# Editing an antibody Fv against an acyl carrier protein

A leucine projecting from a helix sat at the centre of this site, surrounded by side chains from both antibody chains. The target was an acyl carrier protein from Betaproteobacteria. All structures and outcomes described here came from prediction, and none was measured.

Target sequence: MDILTVIRDFLHDRLEIDPATIQPETTLAELQIDSLMLVELIFECEDKFHVTFERDTPAPKNIGELVVIVEEFIAESKKTEQT

Starting Fv: VH: QVQLVQSGAEVKKPGASVKVSCKASGYNVTKRLIHWVRQAPGQGLEYMGWIFPKRGKTNYAQKFQGRVTMTRDTSISTVYMEVRRLRSDDTAVYYCATNKGYRYVWGQGTLVTVSS VL: DIVMTQSPSSLSASVGDRVTITCRASQNIDKNLHWYQHEPGKAPKLLIYAASNLAGGVTSRFSGSGSGTDFTLTISTLQPEDFATYYCLQLYTISLTFGGGTKVDIK

A model of the two together, with the target as the first chain:
């Protein structure tokens, strides 16, 4: 499942944002995403990708940075699972 | 229709504990945070923290760390907020709330009175 | 936790007045601020989200502005139903905080 698609679907569902307007360069500020929406989105990603995320991650500026953070969490979860 | 229904008013003595319930209907309780807010008589609104019911994850405002516990029973679409070691300044109306985007739904409030 | 300092703590005004309420954050919160109206006996009502956006069903007499640390709620023409207490709420961190409130009383 594509991470950007999960993010687009979440934002469409919660904020009624047109998924087509959401690009890697789109800022969270432009989308008016607050800290709790980010928490809920991260938990949605945990469910979709069957992973566990750390909580002390710097807030991303844009969607592309958020994708990178989610990728890092997925990679970290796979390492923990192997150990 | 999204709705939050809280348990009834309680009277407690100092040093006791109180556990307020908040039952959700009209949506999947596992999909949204539940917030807890209180207001003491003559005081402003005070944010207490949130619970994410699916995973039981919580975050407590610094003032309430160590005295407040939030839990859930998703099988009955209910979350709980417990305050331990009650003091007279814990007398307040306690609210649960949930949101989808910027649309908020509040419980009716639960008055907790702490008096000797 | 981020401290939200709200001013004034109370004010008296007449119907038709323009009312301005301010909120200052202890650190930069970008536009992560909501404004709530609270009337005794009712649940809090969201007026403004993300500093400047009018919530659904809220009259355009209410407006919000600001970014960073300084935020303003404005009521352009005060009506009888606007006599209430107003709160700012920051949502920049996951530990949300309210301002101290501004009570708007009839003069």
């Amino acid at each position: 499942m594509d991470i950007l698609t999960v993010i687009r679907d979440f934002l469409h569902d919660r904020l009624e944002i047109d998924p087509a307007t959401i690009q890697p360069e789109t800022t969270l500020a432009e989308l008016q995403i607050d800290s709790l929406m980010l928490v809920e989105l991260i938990f949605e990603c945990e469910d979709k990708f069957h992973v566990t995320f750390e909580r002390d991650t710097p807030a991303p500026k844009n969607i592309g940075e958020l994708v990178v953070i989610v990728e890092e969490f997925i990679a970290e979860s796979k390492k923990t699972e192997q150990t | 229709q999204v709705q939050l229904v809280q348990s009834g008013a309680e009277v407690k003595k100092p040093g006791a504990s109180v556990k307020v319930s908040c039952k959700a209907s009209g949506y999947n309780v596992t999909k949204r945070l539940i917030h807890w807010v209180r207001q003491a008589p003559g005081q402003g609104l005070e944010y207490m923290g949130w619970i994410f019911p699916k995973r039981g994850k919580t975050n407590y405002a610094q003032k309430f760390q160590g005295r407040v516990t939030m839990t859930r029973d998703t099988s009955i679409s209910t979350v709980y907020m417990e305050v331990r070691r009650l003091r007279s300044d814990d007398t307040a109306v306690y609210y649960c709330a949930t949101n989808k985007g910027y649309r908020y739904v509040w419980g009716q409030g639960t008055l907790v009175t702490v008096s000797s | 936790d981020i401290v939200m300092t709200q001013s004034p703590s109370s004010l008296s005004a007449s119907v038709g007045d323009r009312v301005t309420i301010t909120c200052r954050a202890s650190q930069n919160i970008d536009k992560n601020l909501h404004w709530y109206q609270h009337e005794p006996g009712k649940a809090p009502k969201l007026l403004i989200y993300a500093a400047s956006n009018l919530a659904g069903g809220v009259t355009s007499r209410f407006s919000g502005s600001g970014s960073g640390t300084d935020f303003t709620l404005t009521i352009s023409t005060l009506q009888p139903e606007d006599f209430a207490t107003y709160y700012c709420l920051q949502l920049y961190t996951i530990s949300l905080t309210f301002g101290g409130g501004t009570k708007v009383d009839i003069k």

Binder residues are labelled heavy or light, with sequential numbering along each chain. The central leucine, target Leu36, formed a hydrophobic strip with Val39 and Phe43, bordered by the acidic Asp34, Glu40, Glu46 and Asp47. Each step was made on, and compared with, the best design so far, called the reference.

## Step 1: Light Leu96

Asparagine went in place of light Leu96, which packed against target Leu36. The edit was predicted to be tolerated, and the reference stood. Asparagine only grazed target Ser35 and Leu36, suggesting that the original packing contributed little.

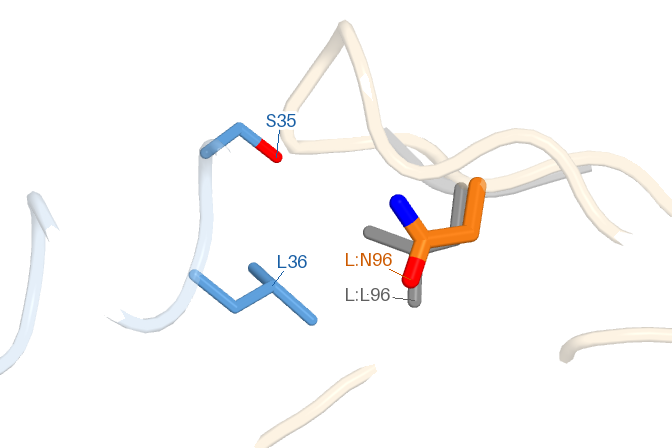
Asparagine (orange) in place of light Leu96 (gray), with target Ser35 and Leu36 (blue). Each close-up shows one of several predicted models, with close polar atoms joined by dashes; the text follows the consensus of the predictions, so the two can differ.

## Step 2: Heavy Lys54

Arginine was tried in place of heavy Lys54, which lay against target Asp47 in a salt bridge. The variant ranked about the same and was not kept. Arginine made the same contacts, so either positive side chain seemed to serve.

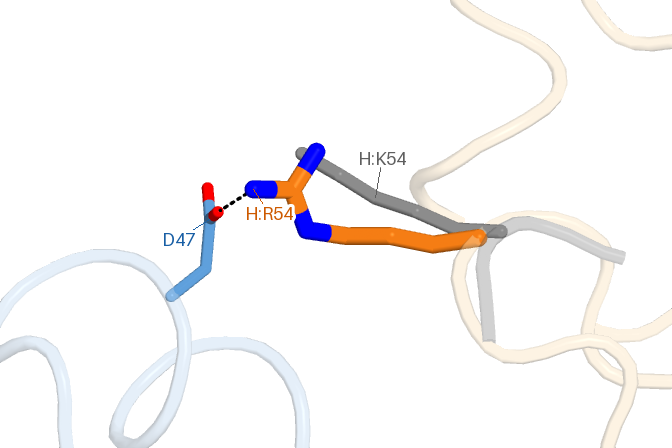
Arginine in place of heavy Lys54, with target Asp47.

## Step 3: Heavy Tyr102 and light Leu96

This step put phenylalanine in place of heavy Tyr102 and alanine in place of light Leu96. The tyrosine touched target Leu15 and Met37 and hydrogen-bonded to the Gln32 backbone, while the leucine touched target Leu36. Predicted affinity was little changed, leaving the reference in place. Phenylalanine retained only Met37 and alanine made no lasting contact, so the hydroxyl and the leucine both appeared dispensable.

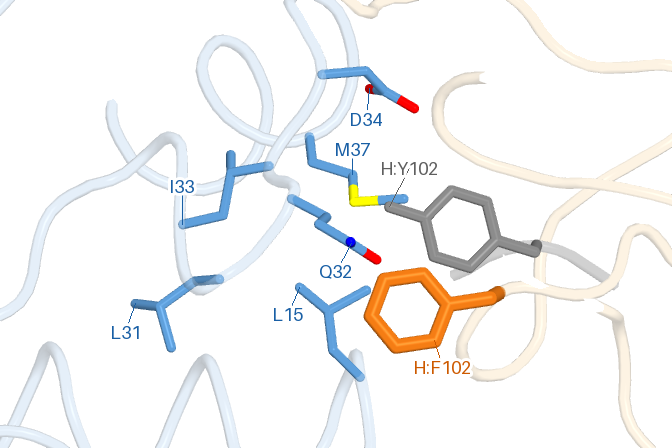
Phenylalanine in place of heavy Tyr102, with target Leu15, Gln32 and Met37.

## Step 4: Heavy Leu33 and Trp50

Lysines went in place of heavy Leu33 and Trp50, which together covered target Leu36, Val39, Glu40 and Phe43. The modelled interaction became far weaker, and both edits were dropped. No reliable pose emerged. Burying charges against the hydrophobic strip was probably costly, despite the acids nearby.

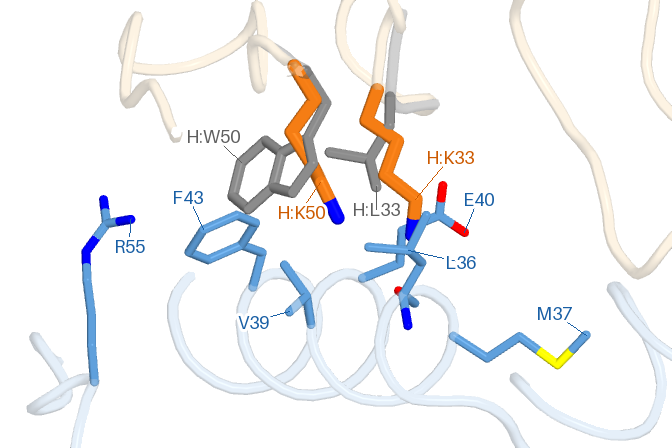
Lysines in place of heavy Leu33 and Trp50, overlaid on the earlier pose, with target Leu36, Val39, Glu40 and Phe43.

## Step 5: Heavy Leu33

Glycine went in place of heavy Leu33, which packed against target Leu36 and Glu40 and bonded to the latter through its backbone. This was predicted to be severely damaging and was discarded. The complex could not be modelled with confidence, but glycine likely left a hollow and loosened the loop.

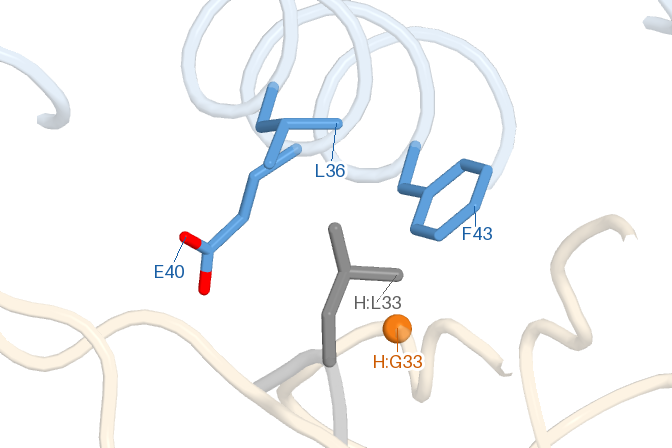
Glycine in place of heavy Leu33, with target Leu36, Glu40 and Phe43.

## Step 6: Heavy Arg55 and light Ala50

Tyrosine in place of heavy Arg55, a salt-bridge partner of target Glu46, came with proline in place of light Ala50, which brushed target Gln32. The pair ranked worse and was set aside. Tyrosine lay against target Phe43 and Asp47, while proline made no consistent contact. Either the bulky ring or a stiffened light-chain loop could have been responsible.

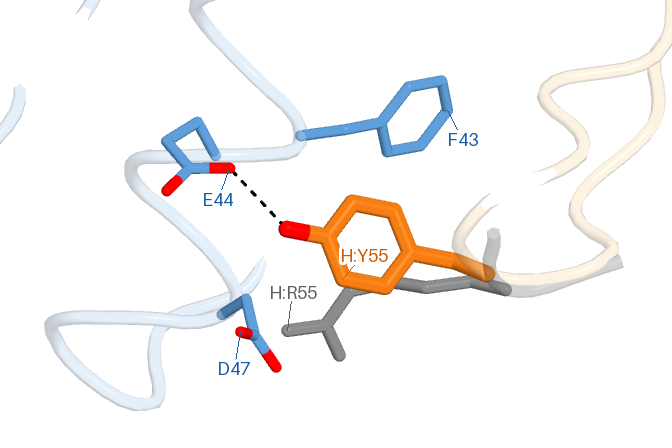
Tyrosine in place of heavy Arg55, the old binder overlaid on the new pose, with target Phe43, Glu44 and Asp47.

## Step 7: Heavy Tyr102

Threonine was tried in place of heavy Tyr102, which reached target Leu15, Met37 and Gln32. Predicted affinity was lower, so tyrosine stayed. Threonine found no stable partner. Since phenylalanine had been tolerated, a ring long enough to reach the target probably mattered more than a hydroxyl.

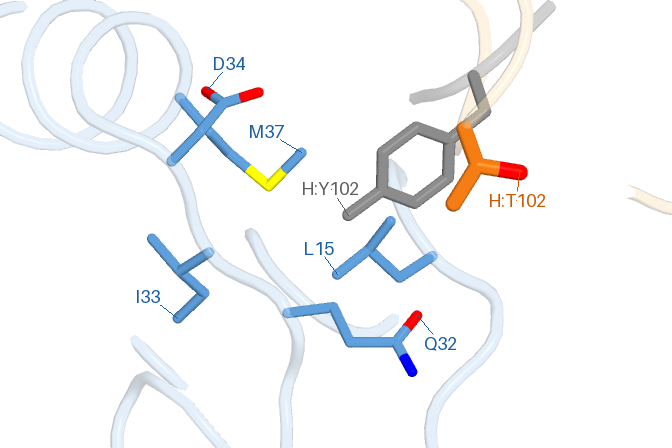
Threonine in place of heavy Tyr102, with target Leu15, Gln32 and Met37.

## Step 8: Heavy Phe52

Leucine went in place of heavy Phe52, which rested on target Phe43. The design ranked level with the reference and was not adopted. Leucine kept that contact, while heavy Trp50 lost its own with Phe43 and heavy Lys100 met target Arg14. An aromatic ring seemed unnecessary here.

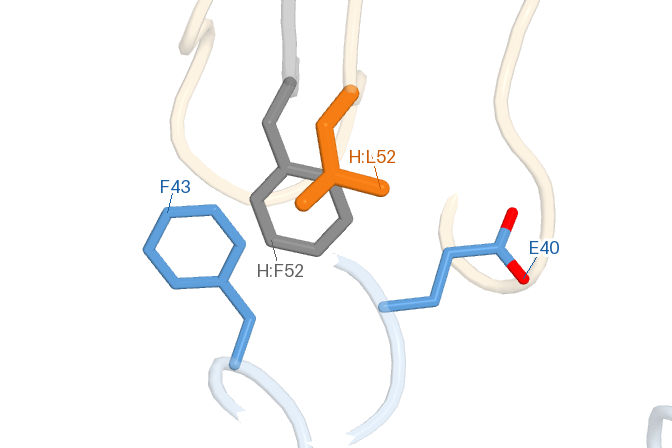
Leucine in place of heavy Phe52, with target Glu40 and Phe43.

## Step 9: Heavy Lys31 and light Tyr92

Alanine went in place of heavy Lys31, whose backbone bonded to target Arg14, and aspartate in place of light Tyr92, which skimmed target Ser35. The modelled interaction got weaker, and neither edit was kept. The contacts were unchanged and offered no explanation, although both edits shifted the binder's charge in the negative direction, plausibly a drawback against an acidic target.

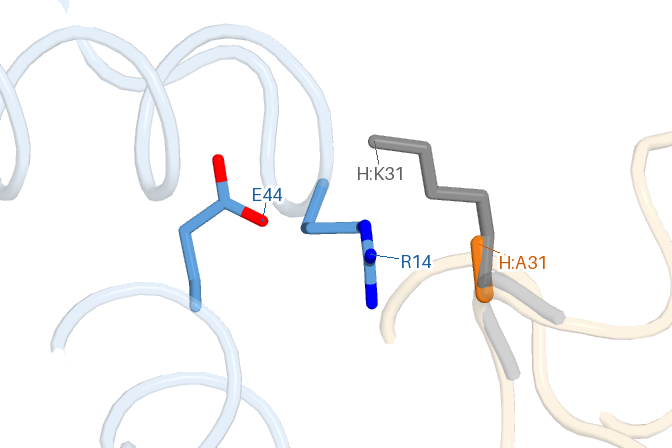
Alanine in place of heavy Lys31, with target Arg14 and Glu44.

## Step 10: Heavy Phe52 and light Leu91

Methionine in place of heavy Phe52, beside target Phe43, accompanied arginine in place of light Leu91, which touched target Asp34 and made backbone hydrogen bonds to Ser35. The combination was predicted to be tolerated but did not replace the reference.

Methionine still met Phe43, while arginine formed a salt bridge with Asp34 and touched target Leu36. Heavy Lys31 and Lys100 gained bridges to target Asp47 and Asp13. Losses may have offset these gains: the Ser35 bonds disappeared, as did the packing of heavy Trp50 against target Val39 and Phe43.

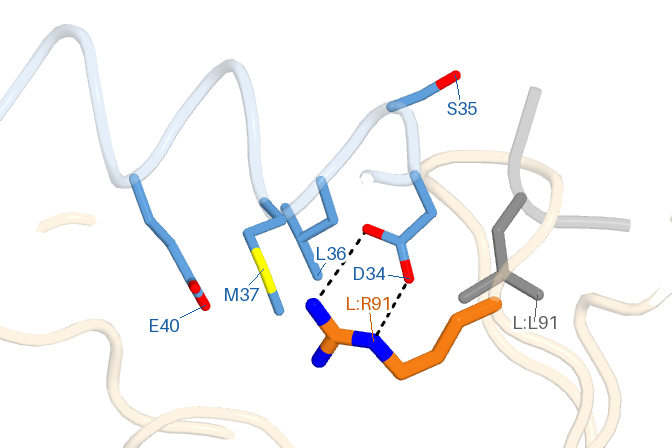
Arginine in place of light Leu91, with target Asp34, Ser35 and Leu36.

## Step 11: Heavy Leu33 and light Ile94

Tyrosine went in place of heavy Leu33, which contacted target Leu36 and Glu40, and serine in place of light Ile94, which covered target Ser35, Leu36 and Val39. Predicted affinity fell, and the reference held. Tyrosine packed against Leu36, Val39 and Glu40, but serine offered only a backbone bond to Ser35, and heavy Trp50 lost target Val39 and Phe43. Poorer hydrophobic coverage was a likely cause, though neither edit was isolated.

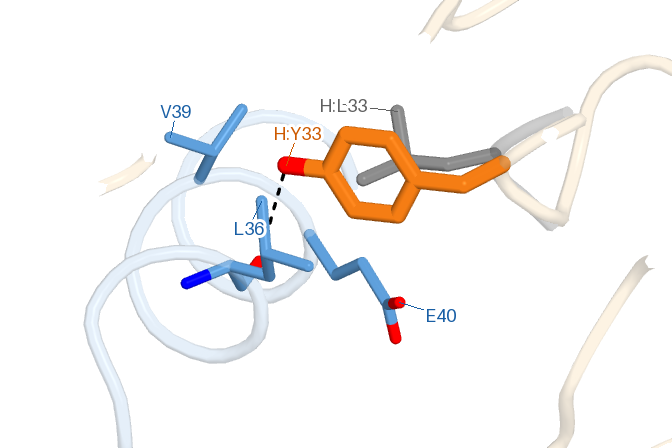
Tyrosine in place of heavy Leu33, with target Leu36, Val39 and Glu40.

## Step 12: Heavy Phe52 and Arg55

This step put valine in place of heavy Phe52 and histidine in place of heavy Arg55, the respective partners of target Phe43 and Glu46. It ranked worse and was dropped. Both new residues touched Phe43, heavy Trp50 lost it, and heavy Lys57 took over the Glu46 bridge. Valine may have been too short, or histidine poorly suited to that surface.

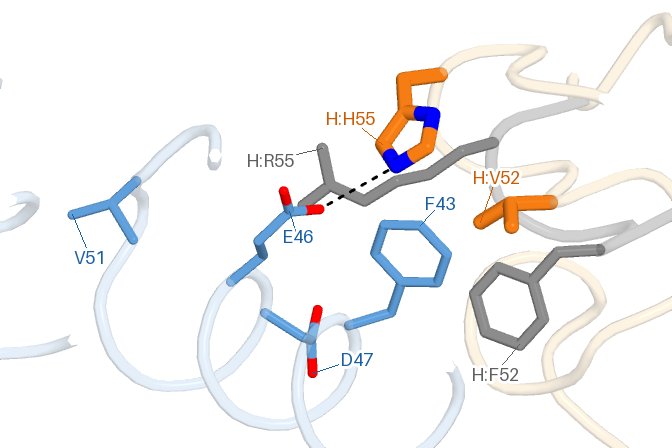
Valine in place of heavy Phe52 and histidine in place of heavy Arg55, with target Phe43, Glu46 and Asp47.

## Step 13: Heavy Arg55

Asparagine was tried in place of heavy Arg55, which bridged to target Glu46. The edit was predicted to be advantageous and entered the reference. Asparagine only brushed target Phe43 and Glu46, but heavy Lys57 bridged to Glu46, and heavy Lys100 bridged to target Asp13 and touched Arg14. A small residue may have let its neighbours settle without crowding Phe43. Each bridge had appeared before without a net gain, so neither alone explained the result.

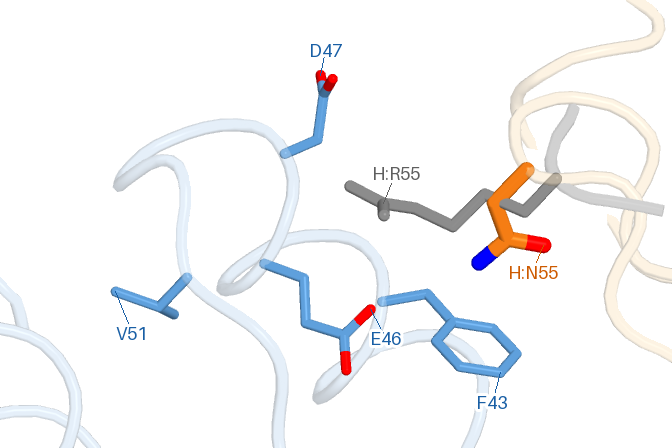
Asparagine in place of heavy Arg55, with target Phe43, Glu46 and Asp47.

## Step 14: Heavy Phe52

On the new reference, histidine went in place of heavy Phe52, still against target Phe43. The modelled interaction weakened, so phenylalanine remained. Histidine preserved the contact, although light Ile94 lost target Leu36. Given the tolerance for leucine and methionine, histidine's polarity was the likely problem.

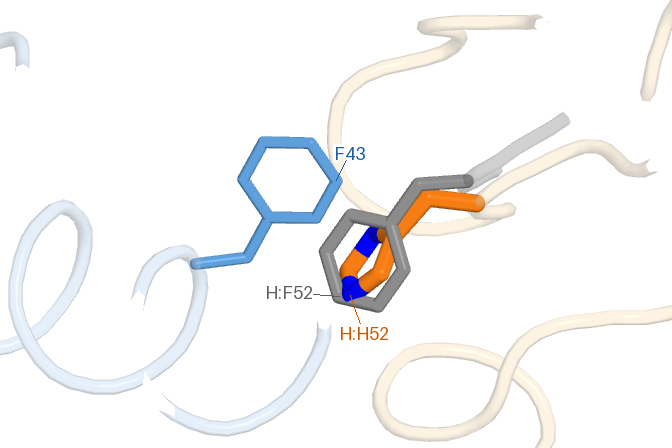
Histidine in place of heavy Phe52, with target Phe43.

## Step 15: Heavy Trp50 and Phe52

Isoleucine went in place of heavy Trp50, which spanned target Leu36, Val39 and Phe43, and tyrosine in place of heavy Phe52, also on Phe43. The variant ranked far worse and was discarded. The pose shifted: isoleucine reached only Phe43, tyrosine hydrogen-bonded to target Arg14 and Glu44, and heavy Lys100 lost target Asp13 and Arg14. Removing the broad indole, adding a hydroxyl, or both may have drawn the binder out of position.

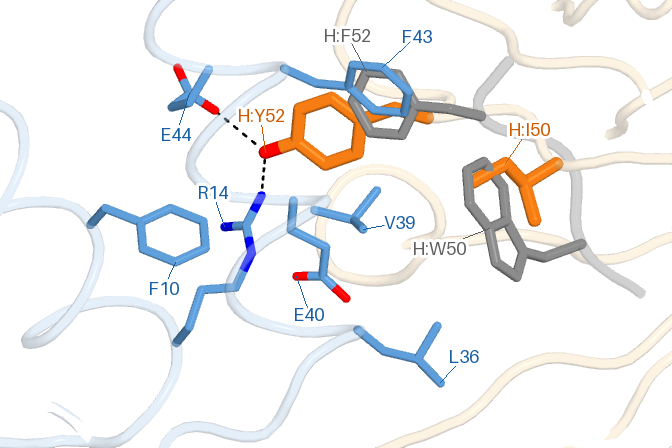
Isoleucine in place of heavy Trp50 and tyrosine in place of heavy Phe52, with target Arg14, Leu36, Phe43 and Glu44.

## Step 16: Heavy His35 and Asn99

Phenylalanine in place of heavy His35, which by then only grazed target Leu36, came with arginine in place of heavy Asn99, which had no steady partner. Predicted affinity was higher, and both edits were carried forward.

Phenylalanine packed against Leu36, while arginine bridged to target Asp34 and lay against Met37. Heavy Leu33 also reached target Val39, although heavy Lys100 lost its contacts and heavy Arg32 approached the like-charged target Arg14. Fuller packing and the new charge pair probably outweighed those costs, but their shares could not be separated.

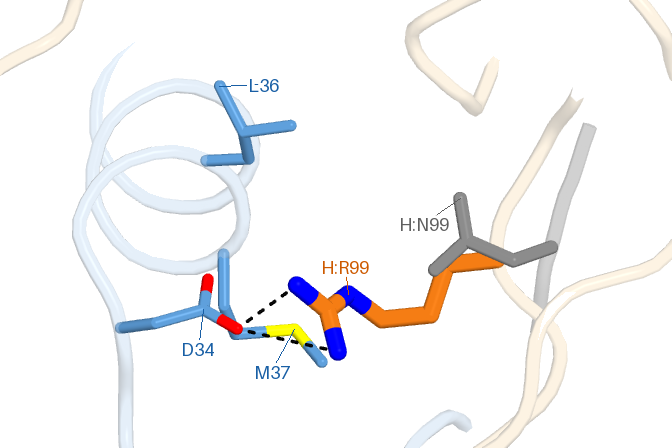
Arginine in place of heavy Asn99, with target Asp34, Leu36 and Met37.

## Step 17: Light Thr93

Leucine went in place of light Thr93, whose backbone bonded to target Ser35. The edit was predicted to be damaging and was not retained. Leucine kept that bond and reached target Ala59, but light Ala50 and Asn53 both lost target Gln32. The added bulk may have tilted the light chain away from its existing contacts.

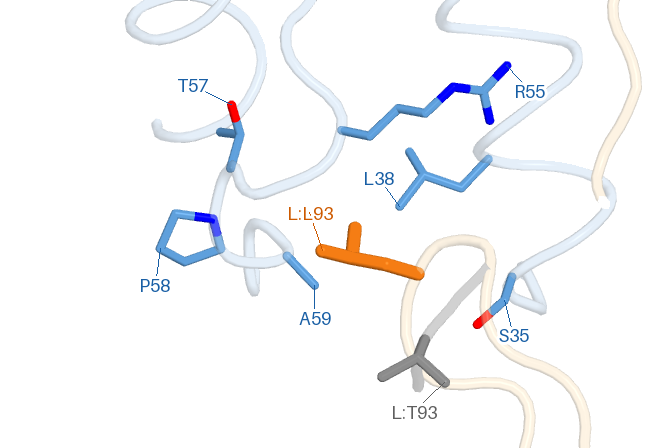
Leucine in place of light Thr93, the old binder overlaid on the new pose, with target Ser35 and Ala59.

## What the predictions favored

The best design was the reference from step 16, which ranked far better than the start. It carried phenylalanine in place of heavy His35, asparagine in place of heavy Arg55 and arginine in place of heavy Asn99.

Final Fv: VH: QVQLVQSGAEVKKPGASVKVSCKASGYNVTKRLIFWVRQAPGQGLEYMGWIFPKNGKTNYAQKFQGRVTMTRDTSISTVYMEVRRLRSDDTAVYYCATRKGYRYVWGQGTLVTVSS VL: DIVMTQSPSSLSASVGDRVTITCRASQNIDKNLHWYQHEPGKAPKLLIYAASNLAGGVTSRFSGSGSGTDFTLTISTLQPEDFATYYCLQLYTISLTFGGGTKVDIK

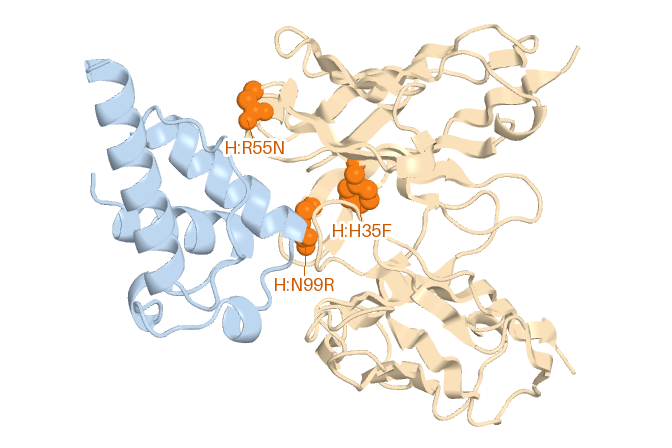
The final complex, with the target pale blue, the binder pale orange and side chains that differ from the start as orange spheres.

The predictions favored hydrophobic cover over target Leu36, Val39 and Phe43. Heavy Leu33 had the clearest support, while heavy Trp50 and Phe35 were tested only in paired edits. Heavy position 52 suited a sizeable nonpolar side chain, 102 an aromatic ring, and 55 the small, neutral asparagine. Around that core, positive side chains at heavy 54, 57 and 99 met target Asp47, Glu46 and Asp34. The light chain held target Gln32 and Ser35, and its position 96 was forgiving.

The predictions argued against glycine or lysines over the hydrophobic strip, polar rings at heavy 52 and a short side chain at heavy 102. More tentatively, they discouraged added negative charge and extra bulk at the rim that gained one contact at the expense of established ones.